# Antibody variants against a Toprim domain-containing protein

The target was a Toprim domain-containing protein from unclassified Candidatus Bathyarchaeota.

Target sequence: MPSIYLNRLSKEERRKLEIYRDLESLAYEMNLTLDAVIVEGSHDKATLKSLGFKIPILQVSCGRTFNQIVDDMVEKFKKVAILTDFDEEGERISRKLTELMERGGVKVDSFYRNSFKKLMKEAGLTTLESIYTLKQELFSRT

Starting antibody Fv, with the heavy and light chains each numbered sequentially: VH: QVQLKESGPGLVAPSQSLSITCTVSGLFGTPIVFNWVRQPPGKGLEWLGMIGNTGNPHYNSTLKSRLSISKDNSKSQIFLKMNSLQTIDDARYYCVRIELDGGPVLYWGQGTLVTVSA VL: QAVVTQESALTTSPGETVTLTCRSSTGAVANGKLVNWVQEKPDHLFTGLIGAISNREPGVPARFSGSLIGDKAALTITGAQTEDEAIYFCALYYNGLDVFGGGTKLTVL

In silico complex, binder last:
């Protein structure tokens, strides 16, 4: 896979590669510690799958209200994380879903959202789907 | 080739602390997830904890109060510390490297024997 | 607290197919949790076999396969060989915890 190109990477490219590998490691940890993760849309779901997520990935933009999404999750899951985008709208969605889920008895983890936010900021990214763009930048070179 | 070598004290007095170092060679230049696992004599395997690329450790909940896992990426070393050892902690302790590309692939060290005795 | 249950011992013969199972007390394995299979040979030689339920690790013979059967994870050895005599552990990941089964001693006679 991608390690063949390490010696040819610039300092900036090496830094971005390390960030991407840290995101993969967080995905592995989340597979171990969480029951599900919530994203905004289908591109975000595909991006997380490409990062190695194996737990259920639920979409906010699926034609259901937040209350309907939360009602389904209360029956199935005890601990989740919310990985909506790190822009103003994504943060608002995260806060609202957190409120509703905790009221319904689902624990919402903030550590992984904050960890993703920090790493993505270091890579200059704010939307979750842009992780896929970073992957293509790092691993599509020939 | 990926190689892992655990280095520990061998013998530990009761109530003392255990420190084990896992030295990793043959890295492909990517950060990796590591587990610590132990096997008491004549028994099965017990997962102790793990540490990810970002240095965030996770612990077996029954042992969490006695465990500390950390790493030093510049030395390619992973550390296990366990406090308040008793004879029930007799085991062979393993460092397990997990590579994430293409699904998890586990590489096991040879393990280091730890015996708790006066 | 999750309990992971495996057969304590199984006996097979060279050329036969044998299936080892791995069950969790907390629910079906199919809910997206990771499953790994590991082989232990004398003296304390551990070799990873299967990751993520069915992904055969590099260098593992094709006779080893992983799958789900009902609520359980399974390791199948198709055409067992005498060198497959070993102890086989499964590991299931729950709530920040990797839980090993008790191990299955496979005897090949």
């Amino acid at each position: 896979m991608p390690s063949i190109y390490l010696n040819r990477l610039s300092k900036e490219e090496r830094r971005k590669l390390e960030i991407y590998r840290d995101l993969e490691s967080l995905a592995y940890e989340m597979n171990l510690t969480l029951d599900a993760v919530i994203v905004e849309g289908s591109h975000d779901k595909a991006t997380l799958k490409s990062l190695g997520f194996k737990i259920p990935i639920l979409q906010v933009s699926c034609g259901r209200t937040f209350n309907q999404i939360v009602d389904d999750m209360v029956e199935k899951f005890k601990k989740v994380a919310i990985l909506t985008d790190f822009d103003e709208e994504g943060e608002r969605i995260s806060r609202k879903l957190t409120e509703l889920m905790e009221r319904g008895g689902v624990k919402v983890d903030s550590f992984y959202r904050n960890s993703f936010k920090k790493l993505m900021k270091e890579a200059g990214l704010t939307t979750l789907e842009s992780i896929y763009t970073l992957k293509q930048e790092l691993f599509s070179r020939t | 080739q990926v190689q892992l070598k655990e280095s520990g004290p061998g013998l530990v007095a009761p109530s003392q602390s255990l420190s084990i170092t896992c030295t990793v060679s043959g890295l492909f230049g990517t950060p990796i997830v590591f587990n610590w696992v132990r096997q008491p004599p004549g028994k099965g395997l017990e997962w102790l904890g793990m540490i990810g690329n970002t240095g965030n450790p996770h612990y077996n909940s029954t042992l969490k109060s006695r465990l500390s896992i950390s790493k030093d990426n510049s030395k390619s070393q992973i550390f296990l510390k366990m406090n308040s050892l008793q004879t029930i902690d007799d085991a062979r302790y393993y460092c397990v490297r997990i590579e994430l590309d293409g699904g998890p692939v586990l590489y096991w060290g040879q393990g280091t024997l730890v015996t708790v005795s006066a | 607290q999750a309990v992971v249950t495996q057969e304590s011992a199984l006996t097979t013969s060279p050329g036969e197919t044998v299936t080892l199972t791995c069950r969790s007390s907390t629910g079906a394995v199919a809910n997206g949790k990771l499953v790994n299979w590991v082989q232990e040979k004398p003296d304390h030689l551990f070799t990873g076999l299967i990751g993520a339920i069915s992904n055969r690790e590099p260098g593992v013979p094709a006779r080893f396969s992983g799958s789900l059967i009902g609520d359980k994870a399974a390791l199948t050895i198709t055409g067992a060989q005498t060198e497959d005599e070993a102890i086989y552990f499964c590991a299931l990941y729950y709530n920040g915890l990797d839980v090993f089964g008790g191990g299955t001693k496979l005897t090949v006679l």

All structures and binding outcomes described here were predicted by computation, not measured.

## 1. Heavy N53A, heavy H58Y and light G96N

With heavy N53A, heavy H58Y and light G96N together, predicted binding was far weaker than for the starting design, which remained the reference, meaning the best design so far.

In the reference, heavy Asn53 in CDR-H2 lay against target Asp22 and Ser25, with a backbone hydrogen bond to Ser25. Heavy His58, in the same loop, hydrogen-bonded to target Glu29 and Tyr112 and touched Thr33. Light Gly96 in CDR-L3 formed a main-chain hydrogen bond with target Leu32. The variant could not be placed reliably on the target, and the loss could not be assigned to any one change.

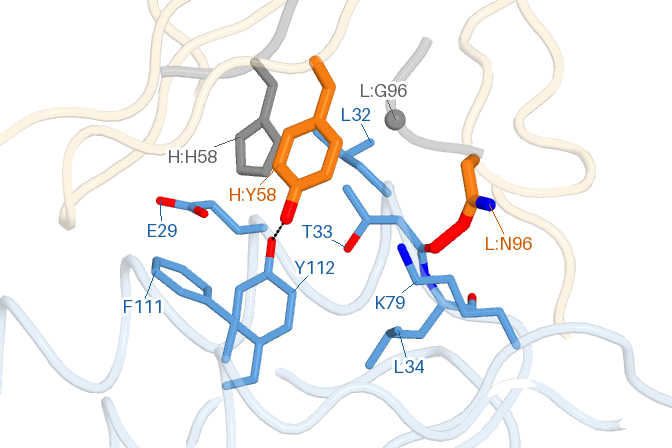
Heavy H58Y and light G96N are shown near target Glu29, Leu32, Thr33 and Tyr112, with old side chains in gray, new ones in orange and target residues in blue. These views use one predicted model apiece and draw its polar contacts as dashes; the text counts only contacts that most of the models share.

## 2. Heavy T54S

Predicted affinity fell with heavy T54S, and the change was dropped.

Heavy Thr54 in CDR-H2 had rested against target Asp22 and Leu26. Serine, which keeps the hydroxyl but lacks the methyl group, gave up that packing and hydrogen-bonded to target Glu29. Meanwhile heavy Asn56 lost its own bond to Glu29, heavy His58 stopped packing against that residue, and heavy Leu100 lost touch with target Glu24. The new bond apparently did not repay these losses.

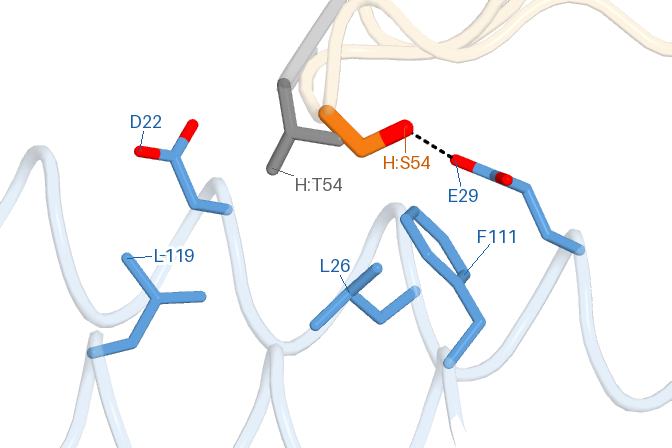
Heavy T54S is shown with target Asp22, Leu26 and Glu29.

## 3. Heavy H58F

The single change heavy H58F made predicted binding far weaker, so the starting design stayed the reference.

No dependable binding pose emerged. Phenylalanine offers a flat ring, as histidine does, but has no nitrogens with which to hydrogen-bond to target Glu29 and Tyr112. The result suggested that the polar character of heavy His58 mattered here.

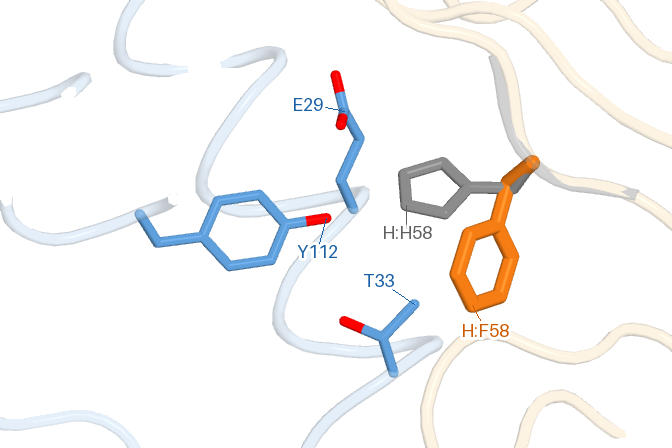
Heavy H58F, with the variant laid onto the earlier design's pose, is shown beside target Glu29, Thr33 and Tyr112.

## 4. Heavy T54S, heavy N56R and light N95R

Combining heavy T54S, heavy N56R and light N95R raised predicted affinity, and this variant became the reference.

Heavy Asn56 in CDR-H2 had hydrogen-bonded to target Glu29 and touched Phe111. The longer, positively charged arginine kept the Phe111 contact and formed a salt bridge with target Asp109, although it also came near the like charge of Lys79. Heavy Ser54 left target Asp22 and Leu26, bonded to Glu29 through both side chain and backbone, and met Phe111. In CDR-L3, light Arg95 only grazed target Leu32, Asp35, Lys76 and Lys78, whereas the asparagine had made a main-chain bond with Leu32. Heavy His58 lost its hold on Glu29, and heavy Asn53 its packing on Asp22.

Since T54S alone had been unfavorable, the gain presumably required one or both arginines. Serine may have suited this setting by taking over Glu29 while Arg56 reached Asp109, but the separate contributions were not isolated.

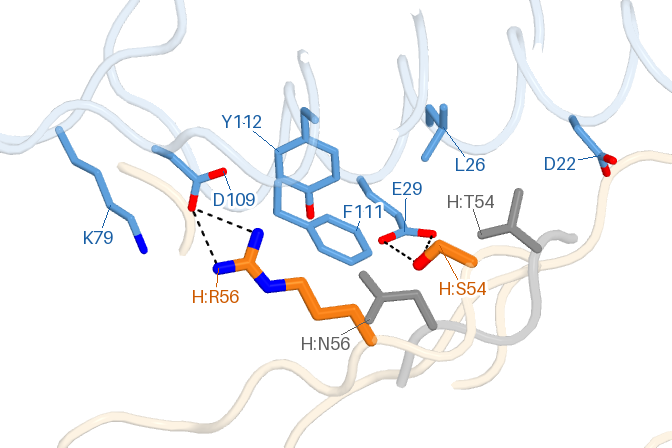
Heavy N56R and T54S are shown among target Glu29, Lys79, Asp109 and Phe111.

## 5. Heavy N53T

Heavy N53T weakened predicted binding and was not retained.

In the reference, heavy Asn53 hydrogen-bonded to target Asp22 and, through its backbone, to Ser25, against which it also packed. Threonine preserved these interactions, added packing against Asp22 and Leu26, and made a backbone bond to Glu29. The contacts therefore did not explain the decline. One possibility is that a side chain branching close to the backbone fitted this loop less comfortably.

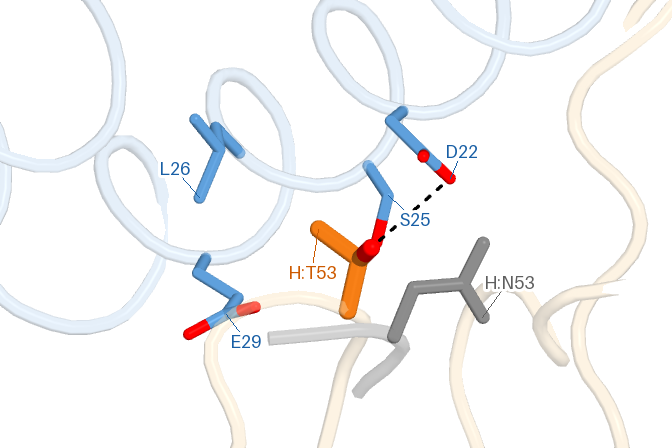
Heavy N53T is shown with target Asp22, Ser25, Leu26 and Glu29.

## 6. Light Y93F

Predicted binding was stronger with light Y93F, which was carried into a new reference.

Light Tyr93 in CDR-L3 had packed against target Leu32. Without the hydroxyl, the ring made only a glancing contact with target Tyr28. The antibody also shifted on the target, and heavy Ile32 in CDR-H1 gained a backbone hydrogen bond to target Ser25. The benefit may thus have come from a better seating of the whole Fv, since the phenylalanine itself touched so little.

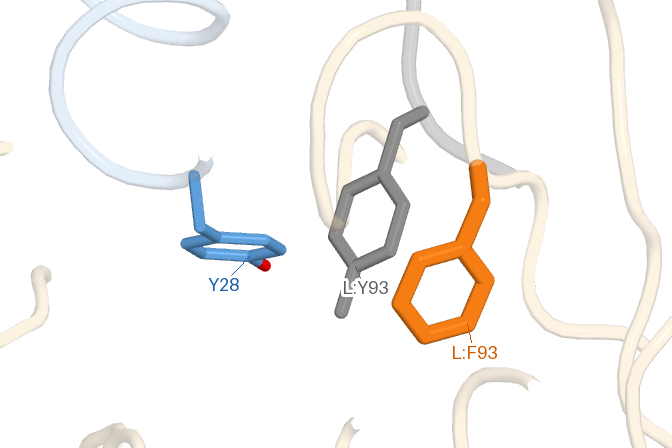
Light Y93F is shown near target Tyr28, with the old binder laid onto the new pose.

## 7. Heavy H58M

Heavy H58M lowered predicted affinity, leaving the reference as it was.

Heavy His58 had been touching target Thr33 and hydrogen-bonding to Tyr112. Methionine kept the Thr33 contact and reached target Leu32, while heavy Asn53 gained a backbone bond to Glu29, but the bond to Tyr112 disappeared. As with phenylalanine, a nonpolar side chain seemed a poor substitute for a hydrogen-bonding one.

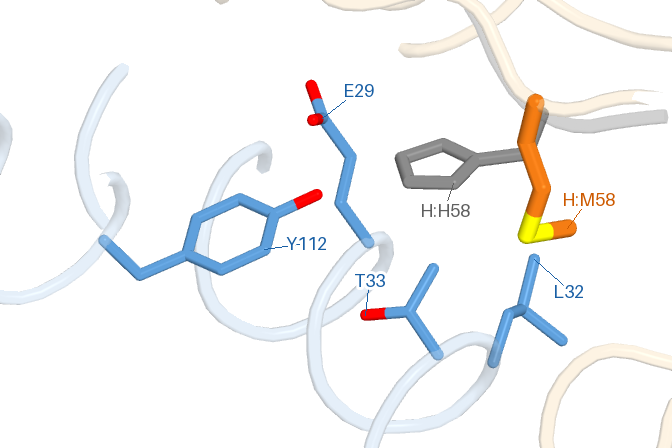
Heavy H58M is shown beside target Glu29, Leu32, Thr33 and Tyr112.

## 8. Heavy R56S

Predicted affinity fell sharply with heavy R56S, and arginine was kept.

The variant had no well-defined pose. Serine is uncharged and much shorter, so it could not supply the salt bridge to target Asp109 and was unlikely to cover Phe111 as arginine had. Any relief from repulsion by target Lys79 was evidently too small to compensate.

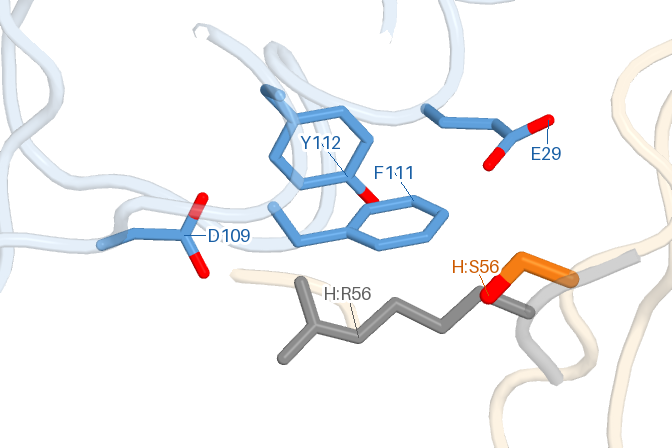
Heavy R56S is shown with target Glu29, Asp109, Phe111 and Tyr112.

## 9. Heavy V33A

With heavy V33A, predicted binding became far stronger, and the variant took over as the reference.

Heavy residue 33 in CDR-H1 packed against target Tyr28 both as valine and as alanine. The differences lay around it: heavy Ile32 now met Tyr28 as well, light Leu34 reached target Lys54, and light Tyr94 reached target Ile55, while heavy Leu100 lost contact with Tyr28. Removing the valine's methyl branches probably let the tyrosine settle more closely into the binding site, bringing the light-chain loops up to the target.

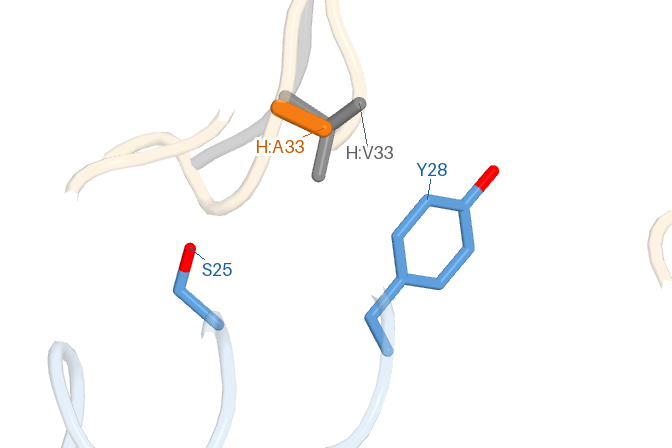
Heavy V33A is shown next to target Ser25 and Tyr28.

## 10. Heavy G52T, light G32R and light I53T

The combination of heavy G52T, light G32R and light I53T gave weaker predicted binding, and none of these changes was kept.

Heavy Gly52 in CDR-H2 had only brushed target Ser25, whereas threonine packed against Glu29 and hydrogen-bonded to it. Light residue 32 in CDR-L1, previously without a stable contact, reached target Pro56 as arginine. Light residue 53 in CDR-L2 made no lasting contact in either form.

The pose moved, however. Heavy Trp47 lost target Leu32, heavy Met50 lost Tyr28, and heavy His58 lost its bond to Tyr112. The new contacts seem to have been worth less than those displaced, though the change responsible could not be identified.

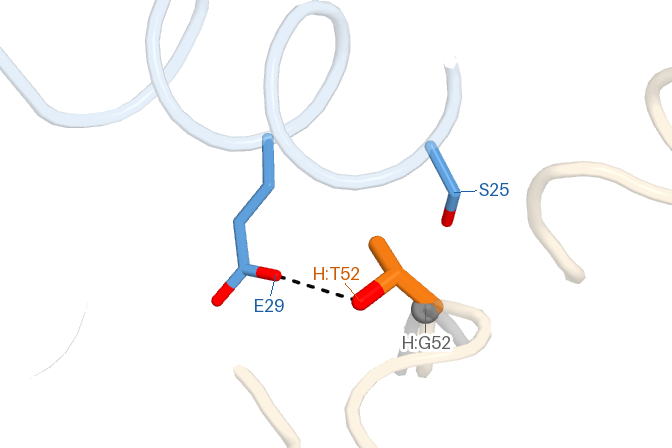
Heavy G52T is shown with target Ser25 and Glu29.

## 11. Heavy H58F

Made on the current reference, heavy H58F weakened predicted binding and was set aside.

This time the complex could be modelled, in a shifted pose. Phenylalanine packed against target Glu29 and Thr33 as histidine had, but lacked its hydrogen bonds to Glu29 and Tyr112. Light Phe93 gained contact with target Leu32, while heavy Trp47 lost it and light Tyr94 left target Ile55. The penalty was smaller than in variant 3, perhaps because the rest of the interface now offered more support.

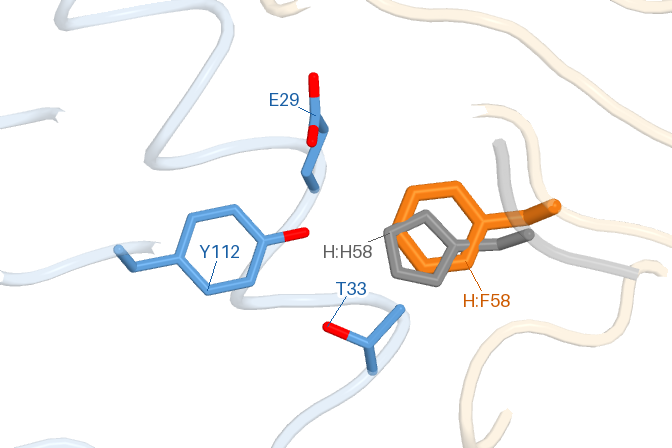
Heavy H58F is shown against target Glu29, Thr33 and Tyr112.

## 12. Heavy N53I

A large fall in predicted affinity followed heavy N53I, so asparagine stayed.

Isoleucine still lay against target Asp22 and Ser25, but the hydrogen bonds to both were gone. Heavy Thr30 also lost target Arg21, heavy Trp47 lost Leu32 and light Tyr94 lost Ile55, although light Phe93 picked up Leu32. Isoleucine branches near the backbone as threonine does, and it also sets a hydrocarbon beside a carboxylate, which may explain why it cost more than threonine had in an earlier reference.

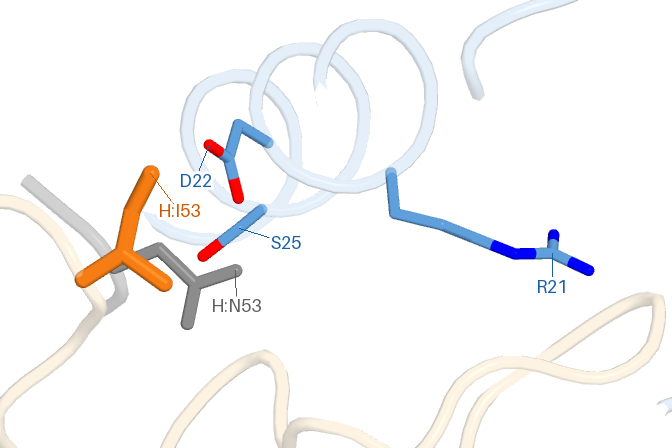
Heavy N53I is shown with target Arg21, Asp22 and Ser25.

## 13. Light L97P

Predicted binding was essentially unchanged by light L97P, and the reference was retained.

Neither leucine nor proline at this CDR-L3 position touched the target consistently. Heavy Trp47 lost its packing against target Leu32, which suggested that this framework contact was dispensable on its own and was probably not the main cause of the declines in which it also vanished.

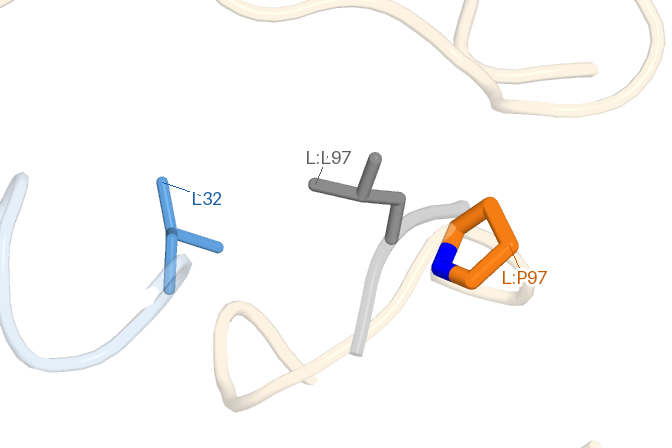
Light L97P is shown with target Leu32.

## 14. Heavy R56I

Heavy R56I left predicted binding far weaker and was discarded.

As with serine, no trustworthy pose was obtained. Isoleucine could in principle offer a hydrophobic surface to target Phe111, but it cannot pair with Asp109. The results for a small polar residue and a larger nonpolar one both pointed to the value of arginine's reach and positive charge.

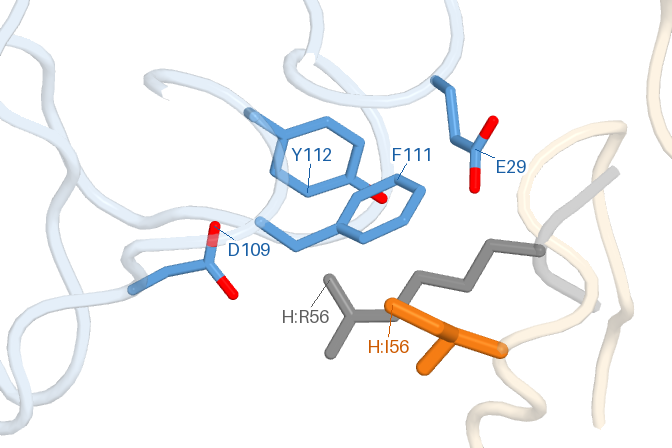
Heavy R56I is shown near target Glu29, Asp109, Phe111 and Tyr112.

## 15. Heavy I98Y

Predicted affinity dropped steeply with heavy I98Y, and the reference stood.

Heavy residue 98 in CDR-H3 packed against target Tyr28 as either isoleucine or tyrosine. With the larger ring, heavy His58 no longer packed against target Glu29, heavy Trp47 lost Leu32 and light Tyr94 lost Ile55, while light Phe93 gained Leu32. Extra bulk beside Tyr28 probably disturbed the surrounding fit, the converse of what V33A had suggested.

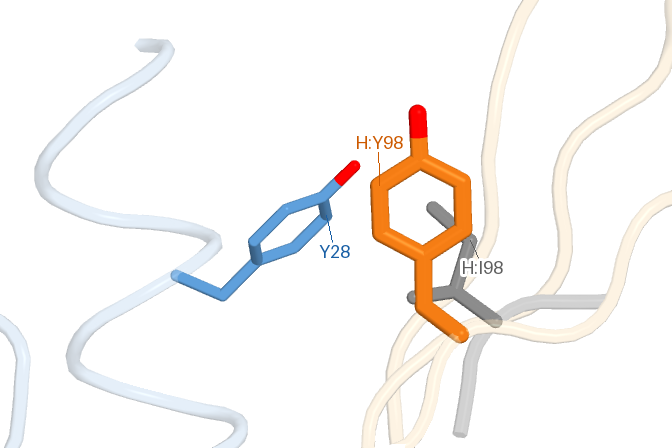
Heavy I98Y is shown beside target Tyr28.

## The final design and the target's preferences

The best design overall was variant 9, which carried heavy V33A, T54S and N56R with light Y93F and N95R. Its predicted binding was far stronger than that of the starting design, and its interface was modelled with confidence.

Final sequences: VH: QVQLKESGPGLVAPSQSLSITCTVSGLFGTPIAFNWVRQPPGKGLEWLGMIGNSGRPHYNSTLKSRLSISKDNSKSQIFLKMNSLQTIDDARYYCVRIELDGGPVLYWGQGTLVTVSA VL: QAVVTQESALTTSPGETVTLTCRSSTGAVANGKLVNWVQEKPDHLFTGLIGAISNREPGVPARFSGSLIGDKAALTITGAQTEDEAIYFCALFYRGLDVFGGGTKLTVL

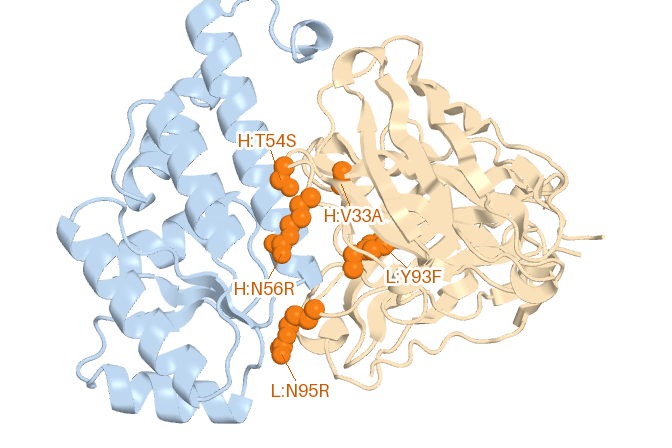
The whole final complex is shown with the target in pale blue, the binder in pale orange and the side chains that differ from the start as orange spheres.

The predictions favored a binder that followed the target's helical surface from Arg21 to Thr33 and left room for Tyr28. Heavy Ile32, Ala33, Met50 and Ile98 surrounded that tyrosine with nonaromatic, hydrophobic side chains. Alanine was preferred to valine at heavy 33, and isoleucine to tyrosine at heavy 98.

Along CDR-H2, the predictions favored specific polar partners: heavy Asn53 for target Asp22 and Ser25, heavy Arg56 for Asp109 and Phe111, and heavy His58 for Glu29 and Tyr112. Heavy Ser54 also bonded to Glu29, but appeared in an improved design only alongside the two new arginines.

On the light chain, phenylalanine was favored over tyrosine at 93, probably for its effect on the pose. In the final model, light Leu34 and Tyr94 met target Lys54 and Ile55, the Gly96 backbone bonded to Leu32, and Arg95 formed a salt bridge with Asp35, although these residues were never varied alone.

The predictions argued against added bulk around target Tyr28, branched side chains at heavy 53, short uncharged ones at heavy 56 and nonpolar ones at heavy 58. New contacts were no guarantee of stronger predicted binding, particularly when they came at the expense of established hydrogen bonds.